# Reading a nanobody interface on a NifU-type protein, one mutant at a time

The target was a NifU N-terminal domain-containing protein from Fundidesulfovibrio, of a family involved in iron-sulfur cluster assembly. The site combined residues near its N-terminus with several helices and an adjoining loop. The binder was a 123-residue nanobody.

Target sequence: MSTRVKDSFAQLIRPVDNFNAEGVHGCTTCKKAITLQLRIVDEKVEEAGGKAEGCFYSRQCLAALISMIKGMSIYDLYPMTNADLRPHLAVVKDDYDCDVFTIGALKLALRDYEKKMAA

Starting nanobody: QVQLVESGGGLVQAGGSLRLSCAASGSISNPNIMGWYRQAPGKERELVAAIWSNGVTVYADSVKGRFTISRDNAKNTVYLQMNSLKPEDTAVYYCNFRSPLRGGLRGGSEEYWGKGTPVTVSS

Modelled complex:
């Protein structure tokens, strides 16, 4: 029965070669941490990906973010909140922090990028 | 405006199959998400399966391996193939369309629901 439901998230949620920004945010003991990896070129997201593990809601949030931000200017990413992510989700659950963790991972990835560019 | 027309529901014996269809018409924005939700009596509406315009899919754990969602972007139609049906799958199945306005950045979204199509799985 495993072949009847393919994991389509693996097409989006995969390691990014030569990433220059990485952020990890969330609850690692709950297996809800979100890892986002970006390759930023000329201040635009050339490629986005990350870790492909987690529950349905964590994977949905990360996949949605990856799909949304590819090709975007980093200046559009800095002010993003989970409110910007929610329209890209099939399910939004107020009792789960996966959208917050996903935006948190984005913020941390952008900070990582800034540190690397300052060096 | 988007209109959703559902078809394919009905009565089926346990172990049987049904195929739901939902055609979207009107001003179809991209990217978008189409999907199926269900609501059984006395329960909250829950996601069954969804498919993004880029082809990515998700399934509820309760239907993974038995149900398959697909879409025909040229026809703006989403399909739900339901196999190995169980009495627990009995519900009204609703088609959903959602699209972020302005690509999601500081815009709202639009969302539309179908009228629902009843599915009854007898034991």
């Amino acid at each position: 029965m495993s072949t009847r439901v393919k994991d389509s998230f693996a097409q989006l949620i995969r390691p990014v070669d030569n990433f220059n920004a990485e952020g990890v945010h969330g609850c690692t003991t709950c297996k809800k941490a979100i890892t986002l990896q970006l390759r930023i070129v000329d201040e635009k997201v050339e490629e986005a990906g990350g870790k492909a593990e987690g529950c349905f809601y964590s994977r949905q949030c990360l996949a949605a973010l990856i799909s949304m931000i590819k090709g975007m200017s980093i200046y559009d990413l800095y002010p993003m909140t989970n409110a910007d992510l929610r329209p890209h989700l099939a399910v939004v659950k107020d009792d789960y922090d996966c959208d917050v963790f996903t935006i948190g991972a984005l913020k941390l990835a952008l900070r990582d990028y800034e540190k690397k560019m300052a060096a | 405006q988007v209109q959703l027309v559902e078809s394919g529901g009905g009565l089926v014996q346990a172990g049987g199959s049904l195929r739901l269809s939902c055609a979207a018409s009107g001003s179809i924005s991209n990217p978008n998400i189409m999907g199926w939700y269900r609501q059984a009596p006395g329960k909250e509406r829950e996601l069954v399966a969804a498919i993004w315009s880029n082809g990515v899919t998700v399934y509820a754990d309760s239907v993974k391996g038995r149900f398959t969602i697909s879409r025909d972007n040229a026809k703006n139609t989403v399909y739900l193939q339901m196999n190995s049906l169980k009495p627990e799958d009995t519900a009204v199945y609703y088609c959903n369309f959602r699209s972020p306005l302005r690509g999601g950045l500081r815009g709202g979204s639009e969302e539309y629901w179908g009228k629902g199509t009843p599915v009854t799985v007898s034991s």

Every structure and binding verdict here came from computation, with no experimental measurement behind it. Numbering runs sequentially along each chain rather than following an antibody scheme. Mutations were always in the binder, and each mutant was compared with the parent sequence, meaning the best design up to that point.

## 1. Ile33Val

Ile33, in CDR1, lay against target His88, Leu89 and Ala90. Swapped into the parent sequence, Ile33Val was predicted to impair binding severely, and it was dropped.

The mutant could not be placed reliably on the target. Valine is one carbon shorter, so the starting interface may have depended on isoleucine's reach.

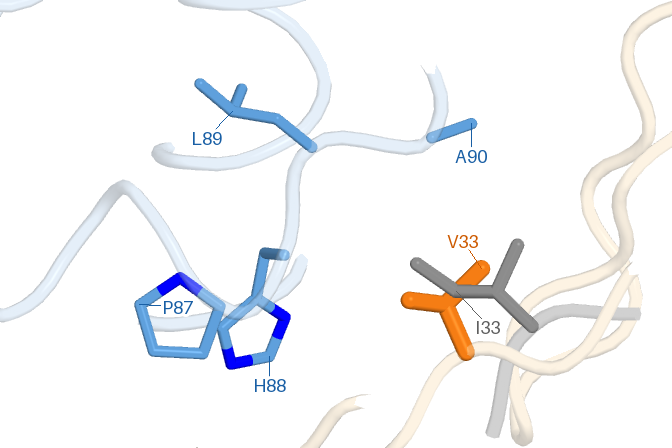
Ile33Val near target His88, Leu89 and Ala90, with the old side chain gray, the new one orange and target residues blue. Each close-up shows one of several predicted models, with close polar atoms joined by dashes; the text follows the consensus of the predictions, so the two can differ.

## 2. Asn32Ile and Val56Leu

Asn32 in CDR1 had no consistent partner, while Val56 in CDR2 touched target Phe9 and Leu12. In the prediction, the pair seemed to help binding, and both entered the parent sequence.

Ile32 now met target His88, and Leu56 added Gln11 to its neighbors. Binder Val58 traded target Phe9 for Val5, while Thr57 lost a hydrogen bond to Ser8 and Pro100 left His88. Extra nonpolar contact plausibly outweighed those losses, but neither mutation could be credited alone.

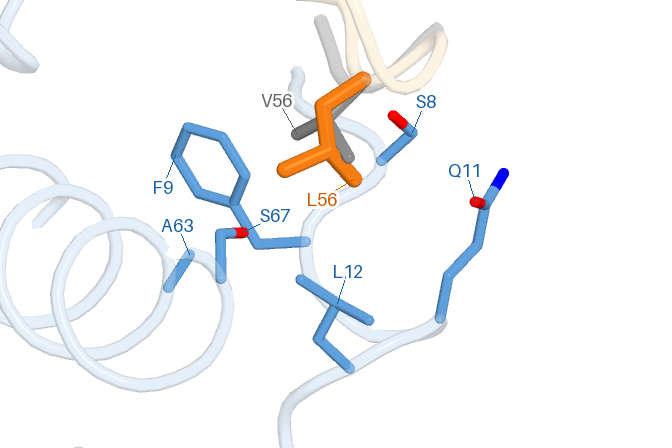
Val56Leu beside target Ser8, Phe9, Gln11 and Leu12.

## 3. Ile33Val

Ile33 still touched target His88, Leu89 and Ala90, but now had Ile32 beside it. As modelled, Ile33Val made the nanobody bind better, and it was kept.

Val33 contacted only Ala90, while binder Ile32 extended to target Pro87. Perhaps, with Ile32 covering His88, a smaller neighbor let CDR1 settle more comfortably. The same mutation had gone the opposite way in mutant 1, so its value depended on the surrounding sequence.

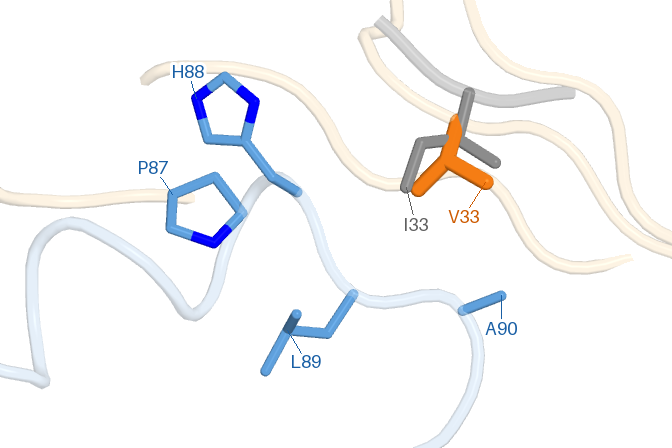
Ile33Val beside target Pro87, His88, Leu89 and Ala90.

## 4. Ile32Phe

Ile32 rested on target Pro87 and His88. Introducing Ile32Phe sharply weakened predicted binding, so isoleucine stayed.

No trustworthy arrangement of the complex emerged. A broad, rigid ring may have fitted this spot poorly, though there were no contacts to check that against.

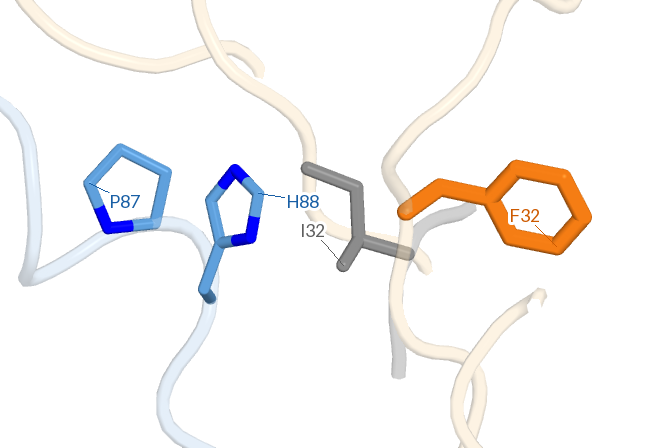
Ile32Phe near target Pro87 and His88.

## 5. Thr57Tyr

Thr57 in CDR2 used its backbone to hydrogen-bond with target Ser8, including a main-chain pairing. Thr57Tyr appeared to help computed binding and joined the parent sequence.

Tyr57 preserved those bonds and also laid its side chain against Ser8. In CDR3, the Gly107 backbone gained a hydrogen bond to target Asp84. The ring probably added useful contact surface over an existing backbone pairing.

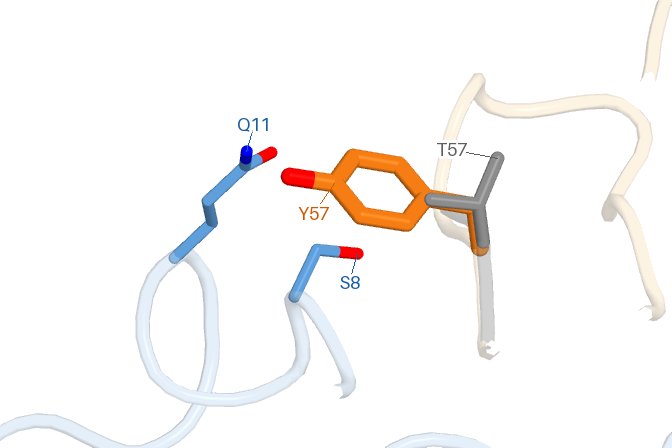
Thr57Tyr beside target Ser8 and Gln11.

## 6. Val58Ile

Val58 in CDR2 sat against target Val5, Asp7 and Phe56. Placed in the parent sequence, Val58Ile was predicted to impair binding and was discarded.

Ile58 kept Asp7 and Phe56 but exchanged Val5 for Phe9. Farther away, binder Val33 lost target Ala90 and Gly107 lost its bond to Asp84. Even one added carbon may have nudged the nanobody out of its preferred seat.

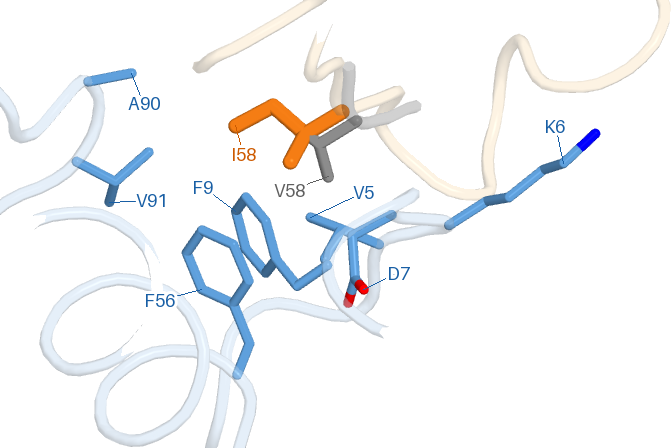
Val58Ile among target Val5, Asp7, Phe9 and Phe56.

## 7. Trp52Tyr

Trp52 in CDR2 contacted target Phe9 and Ala90 and hydrogen-bonded to the His88 backbone. Trp52Tyr made the nanobody a poorer binder in the model, so tryptophan remained.

Tyr52 retained only Phe9, although binder Val33 picked up His88. Tryptophan's larger ring system and NH donor likely let it bridge the target's N-terminal segment and the His88 region in a way tyrosine could not.

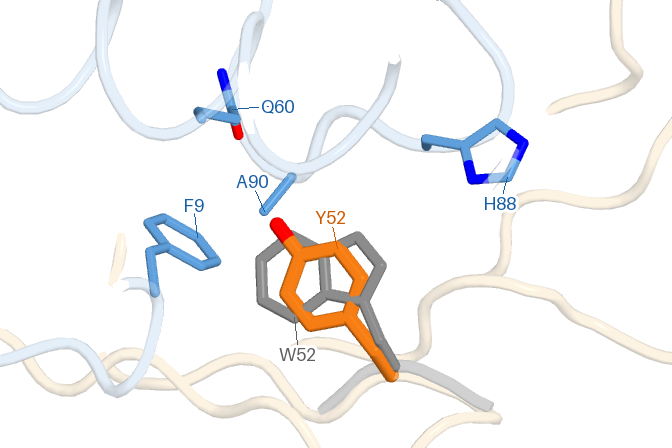
Trp52Tyr near target Phe9, Gln60, His88 and Ala90.

## 8. Val58Tyr and Arg106Ala

Val58 touched target Val5, Asp7 and Phe56. Arg106, in CDR3, lay across target Pro79, Met80 and Asp84 and hydrogen-bonded to the Asp76 backbone. Together the mutations seemed to hurt predicted binding badly, and neither was kept.

Tyr58 held only Phe56, and Ala106 had no lasting contact. Binder Leu47 gained target Phe56, but Leu56 lost Gln11, and framework Asp61 lost its packing and backbone pairing with target Arg4. Crowding at 58, lost coverage at 106, or both could have been responsible.

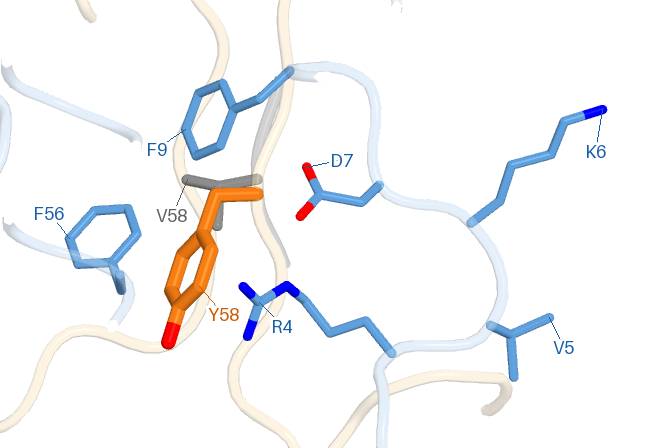
Val58Tyr near target Arg4, Val5, Asp7 and Phe56.

## 9. Tyr57Arg

Tyr57 lay against target Ser8 and bonded to it through the backbone. Swapping in Tyr57Arg greatly reduced modelled binding, and the parent sequence stood.

Arg57 kept the backbone bonds but no longer packed against Ser8. A flexible, charged chain was apparently a poor substitute for a flat ring.

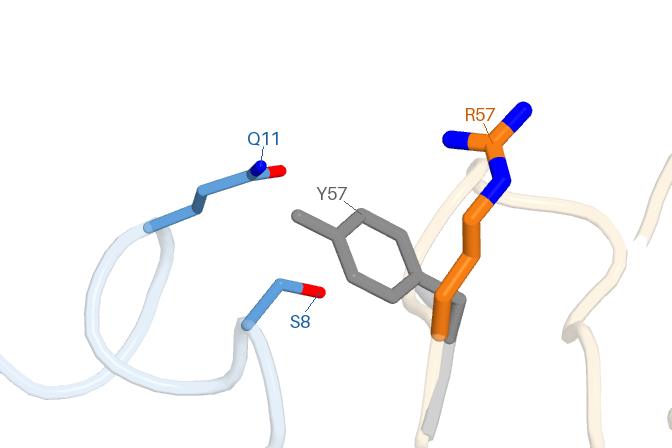
Tyr57Arg beside target Ser8 and Gln11.

## 10. Tyr57Asp

This mutation replaced the same ring over target Ser8 with a short, acidic side chain. Tyr57Asp was also expected to hurt binding heavily and was set aside.

Asp57 kept the backbone bonds and added a side-chain hydrogen bond to Ser8, yet lost the packing. With both charges faring poorly and threonine trailing tyrosine, covering Ser8 probably mattered more than adding a polar bond.

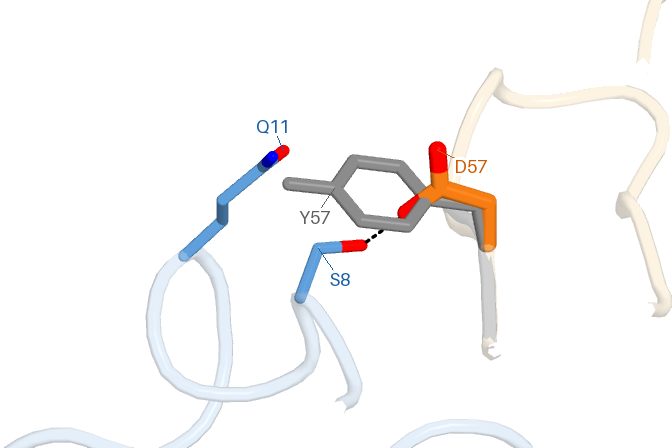
Tyr57Asp next to target Ser8 and Gln11.

## 11. Leu56Val and Tyr57Ala

Leu56 touched target Ser8, Phe9, Gln11 and Leu12, while Tyr57 packed against and hydrogen-bonded with Ser8. The double mutation made the nanobody bind far worse in the prediction and was not carried forward.

The model found no dependable docking position. Shortening both side chains presumably stripped away much of CDR2's contact surface, though their separate effects were unresolved.

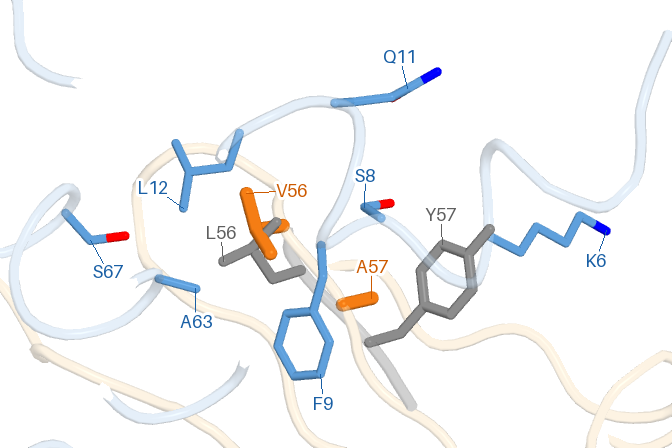
Leu56Val and Tyr57Ala near target Ser8, Phe9, Gln11 and Leu12.

## 12. Ala50Asp

Ala50 in CDR2 only grazed target Ala90. Added to the parent sequence, Ala50Asp was predicted to damage binding severely, so alanine stayed.

The complex again lacked a reliable placement. Aspartate may have forced a charge into a tight, nonpolar space, where shedding water is costly. A residue with little contact can still tolerate little change.

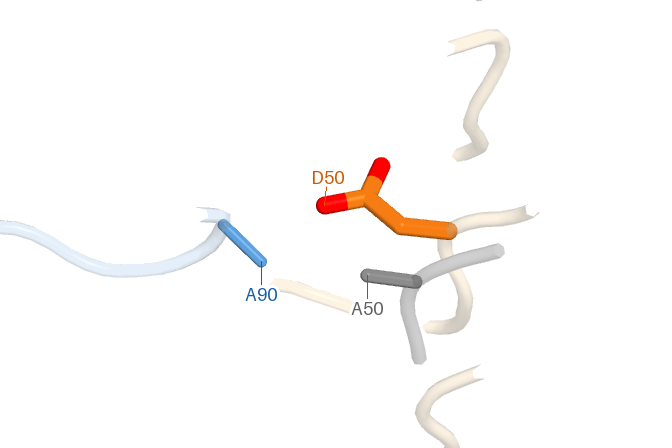
Ala50Asp near target Ala90.

## 13. Ile32Phe

Ile32 contacted target Pro87 and His88 as in mutant 4, but the parent sequence now carried Tyr57. Ile32Phe once more seemed very harmful to computed binding and was dropped.

This time the contacts could be read, and Phe32 merely brushed His88. Binder Pro31 and Trp52 gained packing on His88, and Pro100 on Met68, but Val33, Leu56 and Asp61 lost target Ala90, Gln11 and Val5, respectively. The ring likely shifted the interface without seating itself.

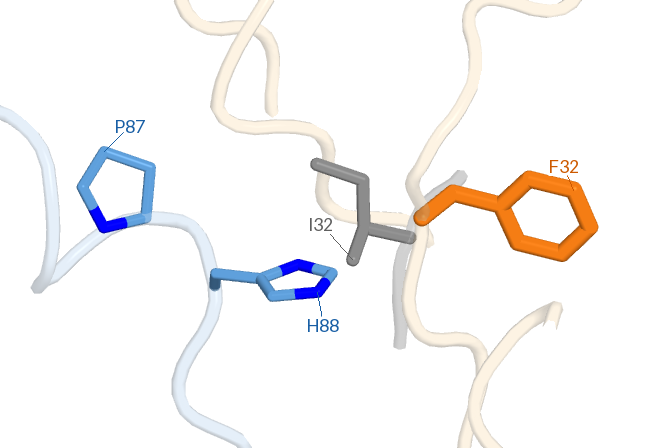
Ile32Phe beside target Pro87 and His88.

## 14. Arg106Phe

Arg106 covered target Pro79, Met80 and Asp84 and bonded to the Asp76 backbone. With Arg106Phe, the nanobody was predicted to bind about the same, and arginine was retained.

Phe106 covered the same patch, losing the Asp76 bond while its own backbone bonded to Asp84. Binder Leu105 gained contact with Asp84, Gly107 lost its bond there, and Asp61 lost target Val5. This suggested that side-chain bulk counted for more than positive charge here.

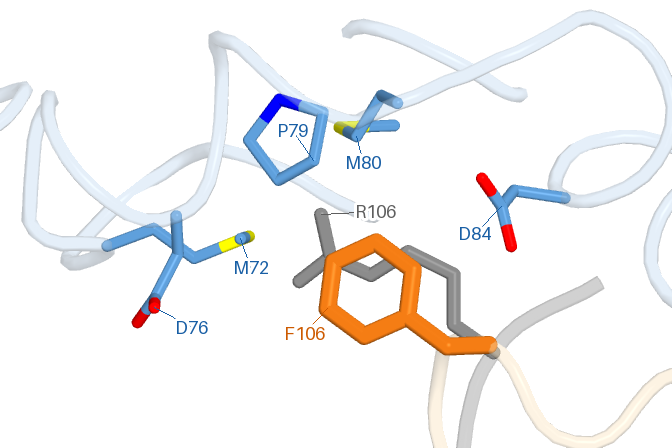
Arg106Phe against target Asp76, Pro79, Met80 and Asp84.

## 15. Ile32Leu and Pro100Arg

Ile32 rested on target Pro87 and His88, while Pro100 in CDR3 only skimmed Pro87. Swapped in together, the mutations left modelled binding essentially unchanged, and neither was adopted.

Leu32 reproduced isoleucine's contacts, and Arg100 only lightly touched target Met68, Asp84, Pro87 and His88. Both were probably tolerated, although opposing effects could have cancelled.

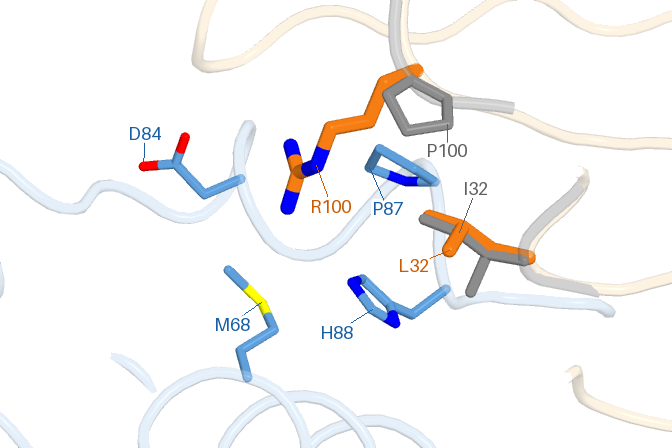
Ile32Leu and Pro100Arg near target Met68, Asp84, Pro87 and His88.

## 16. Val33Ile

Val33 touched target Ala90, and this mutation restored the starting residue. Val33Ile appeared to hurt predicted binding, so valine stayed.

Ile33 regained His88 and Leu89, but binder Ile32 lost target Pro87, Leu56 lost Gln11 and Asp61 lost Val5. As mutant 3 had suggested, more contact at 33 seemed to cost a better fit elsewhere.

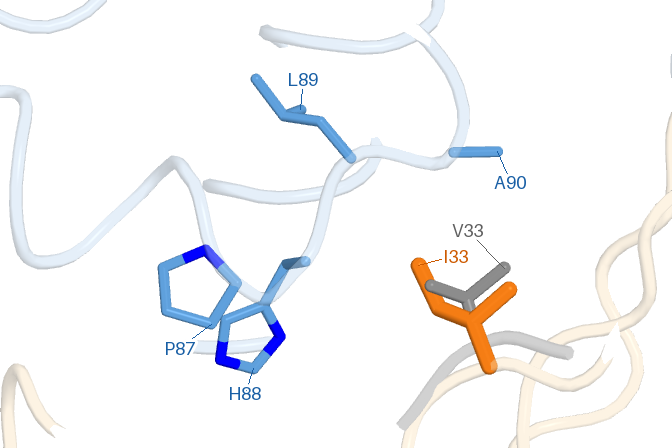
Val33Ile beside target Pro87, His88, Leu89 and Ala90.

## The resulting design

The best design was mutant 5, carrying Asn32Ile, Ile33Val, Val56Leu and Thr57Tyr. It was predicted to bind far better than the starting nanobody, with a confidently modelled interface.

Final nanobody: QVQLVESGGGLVQAGGSLRLSCAASGSISNPIVMGWYRQAPGKERELVAAIWSNGLYVYADSVKGRFTISRDNAKNTVYLQMNSLKPEDTAVYYCNFRSPLRGGLRGGSEEYWGKGTPVTVSS

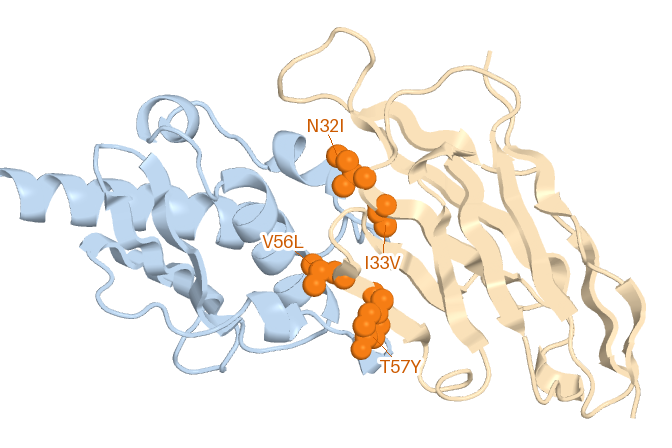
The whole final complex, with the target pale blue, the binder pale orange and side chains that differ from the start as orange spheres.

## What the predictions favored for this target

Along the target's N-terminal segment, the predictions favored backbone pairing backed by side-chain packing. Binder Tyr57, Tyr59 and Asp61 paired with target Ser8, Lys6 and Arg4, respectively. The preferred CDR2 had leucine at 56 against target Phe9 and Leu12, an aromatic ring at 57 over Ser8, and a compact valine at 58.

Around target Pro87 to Val91, they favored a medium aliphatic residue at binder position 32, with valine at 33 once Ile32 and Leu56 were present. Trp52 bridged this region and target Phe9. Binder Tyr37 and Arg98 bonded to the target backbone and Leu47 touched Val91, though none was varied. On the target's Pro79, Met80 and Asp84 patch, a large side chain at 106 served, whether arginine or phenylalanine.

The predictions argued against phenylalanine at 32, aspartate at 50, tyrosine at 52, a charged residue at 57, enlarging 58, and trimming 56 and 57 together.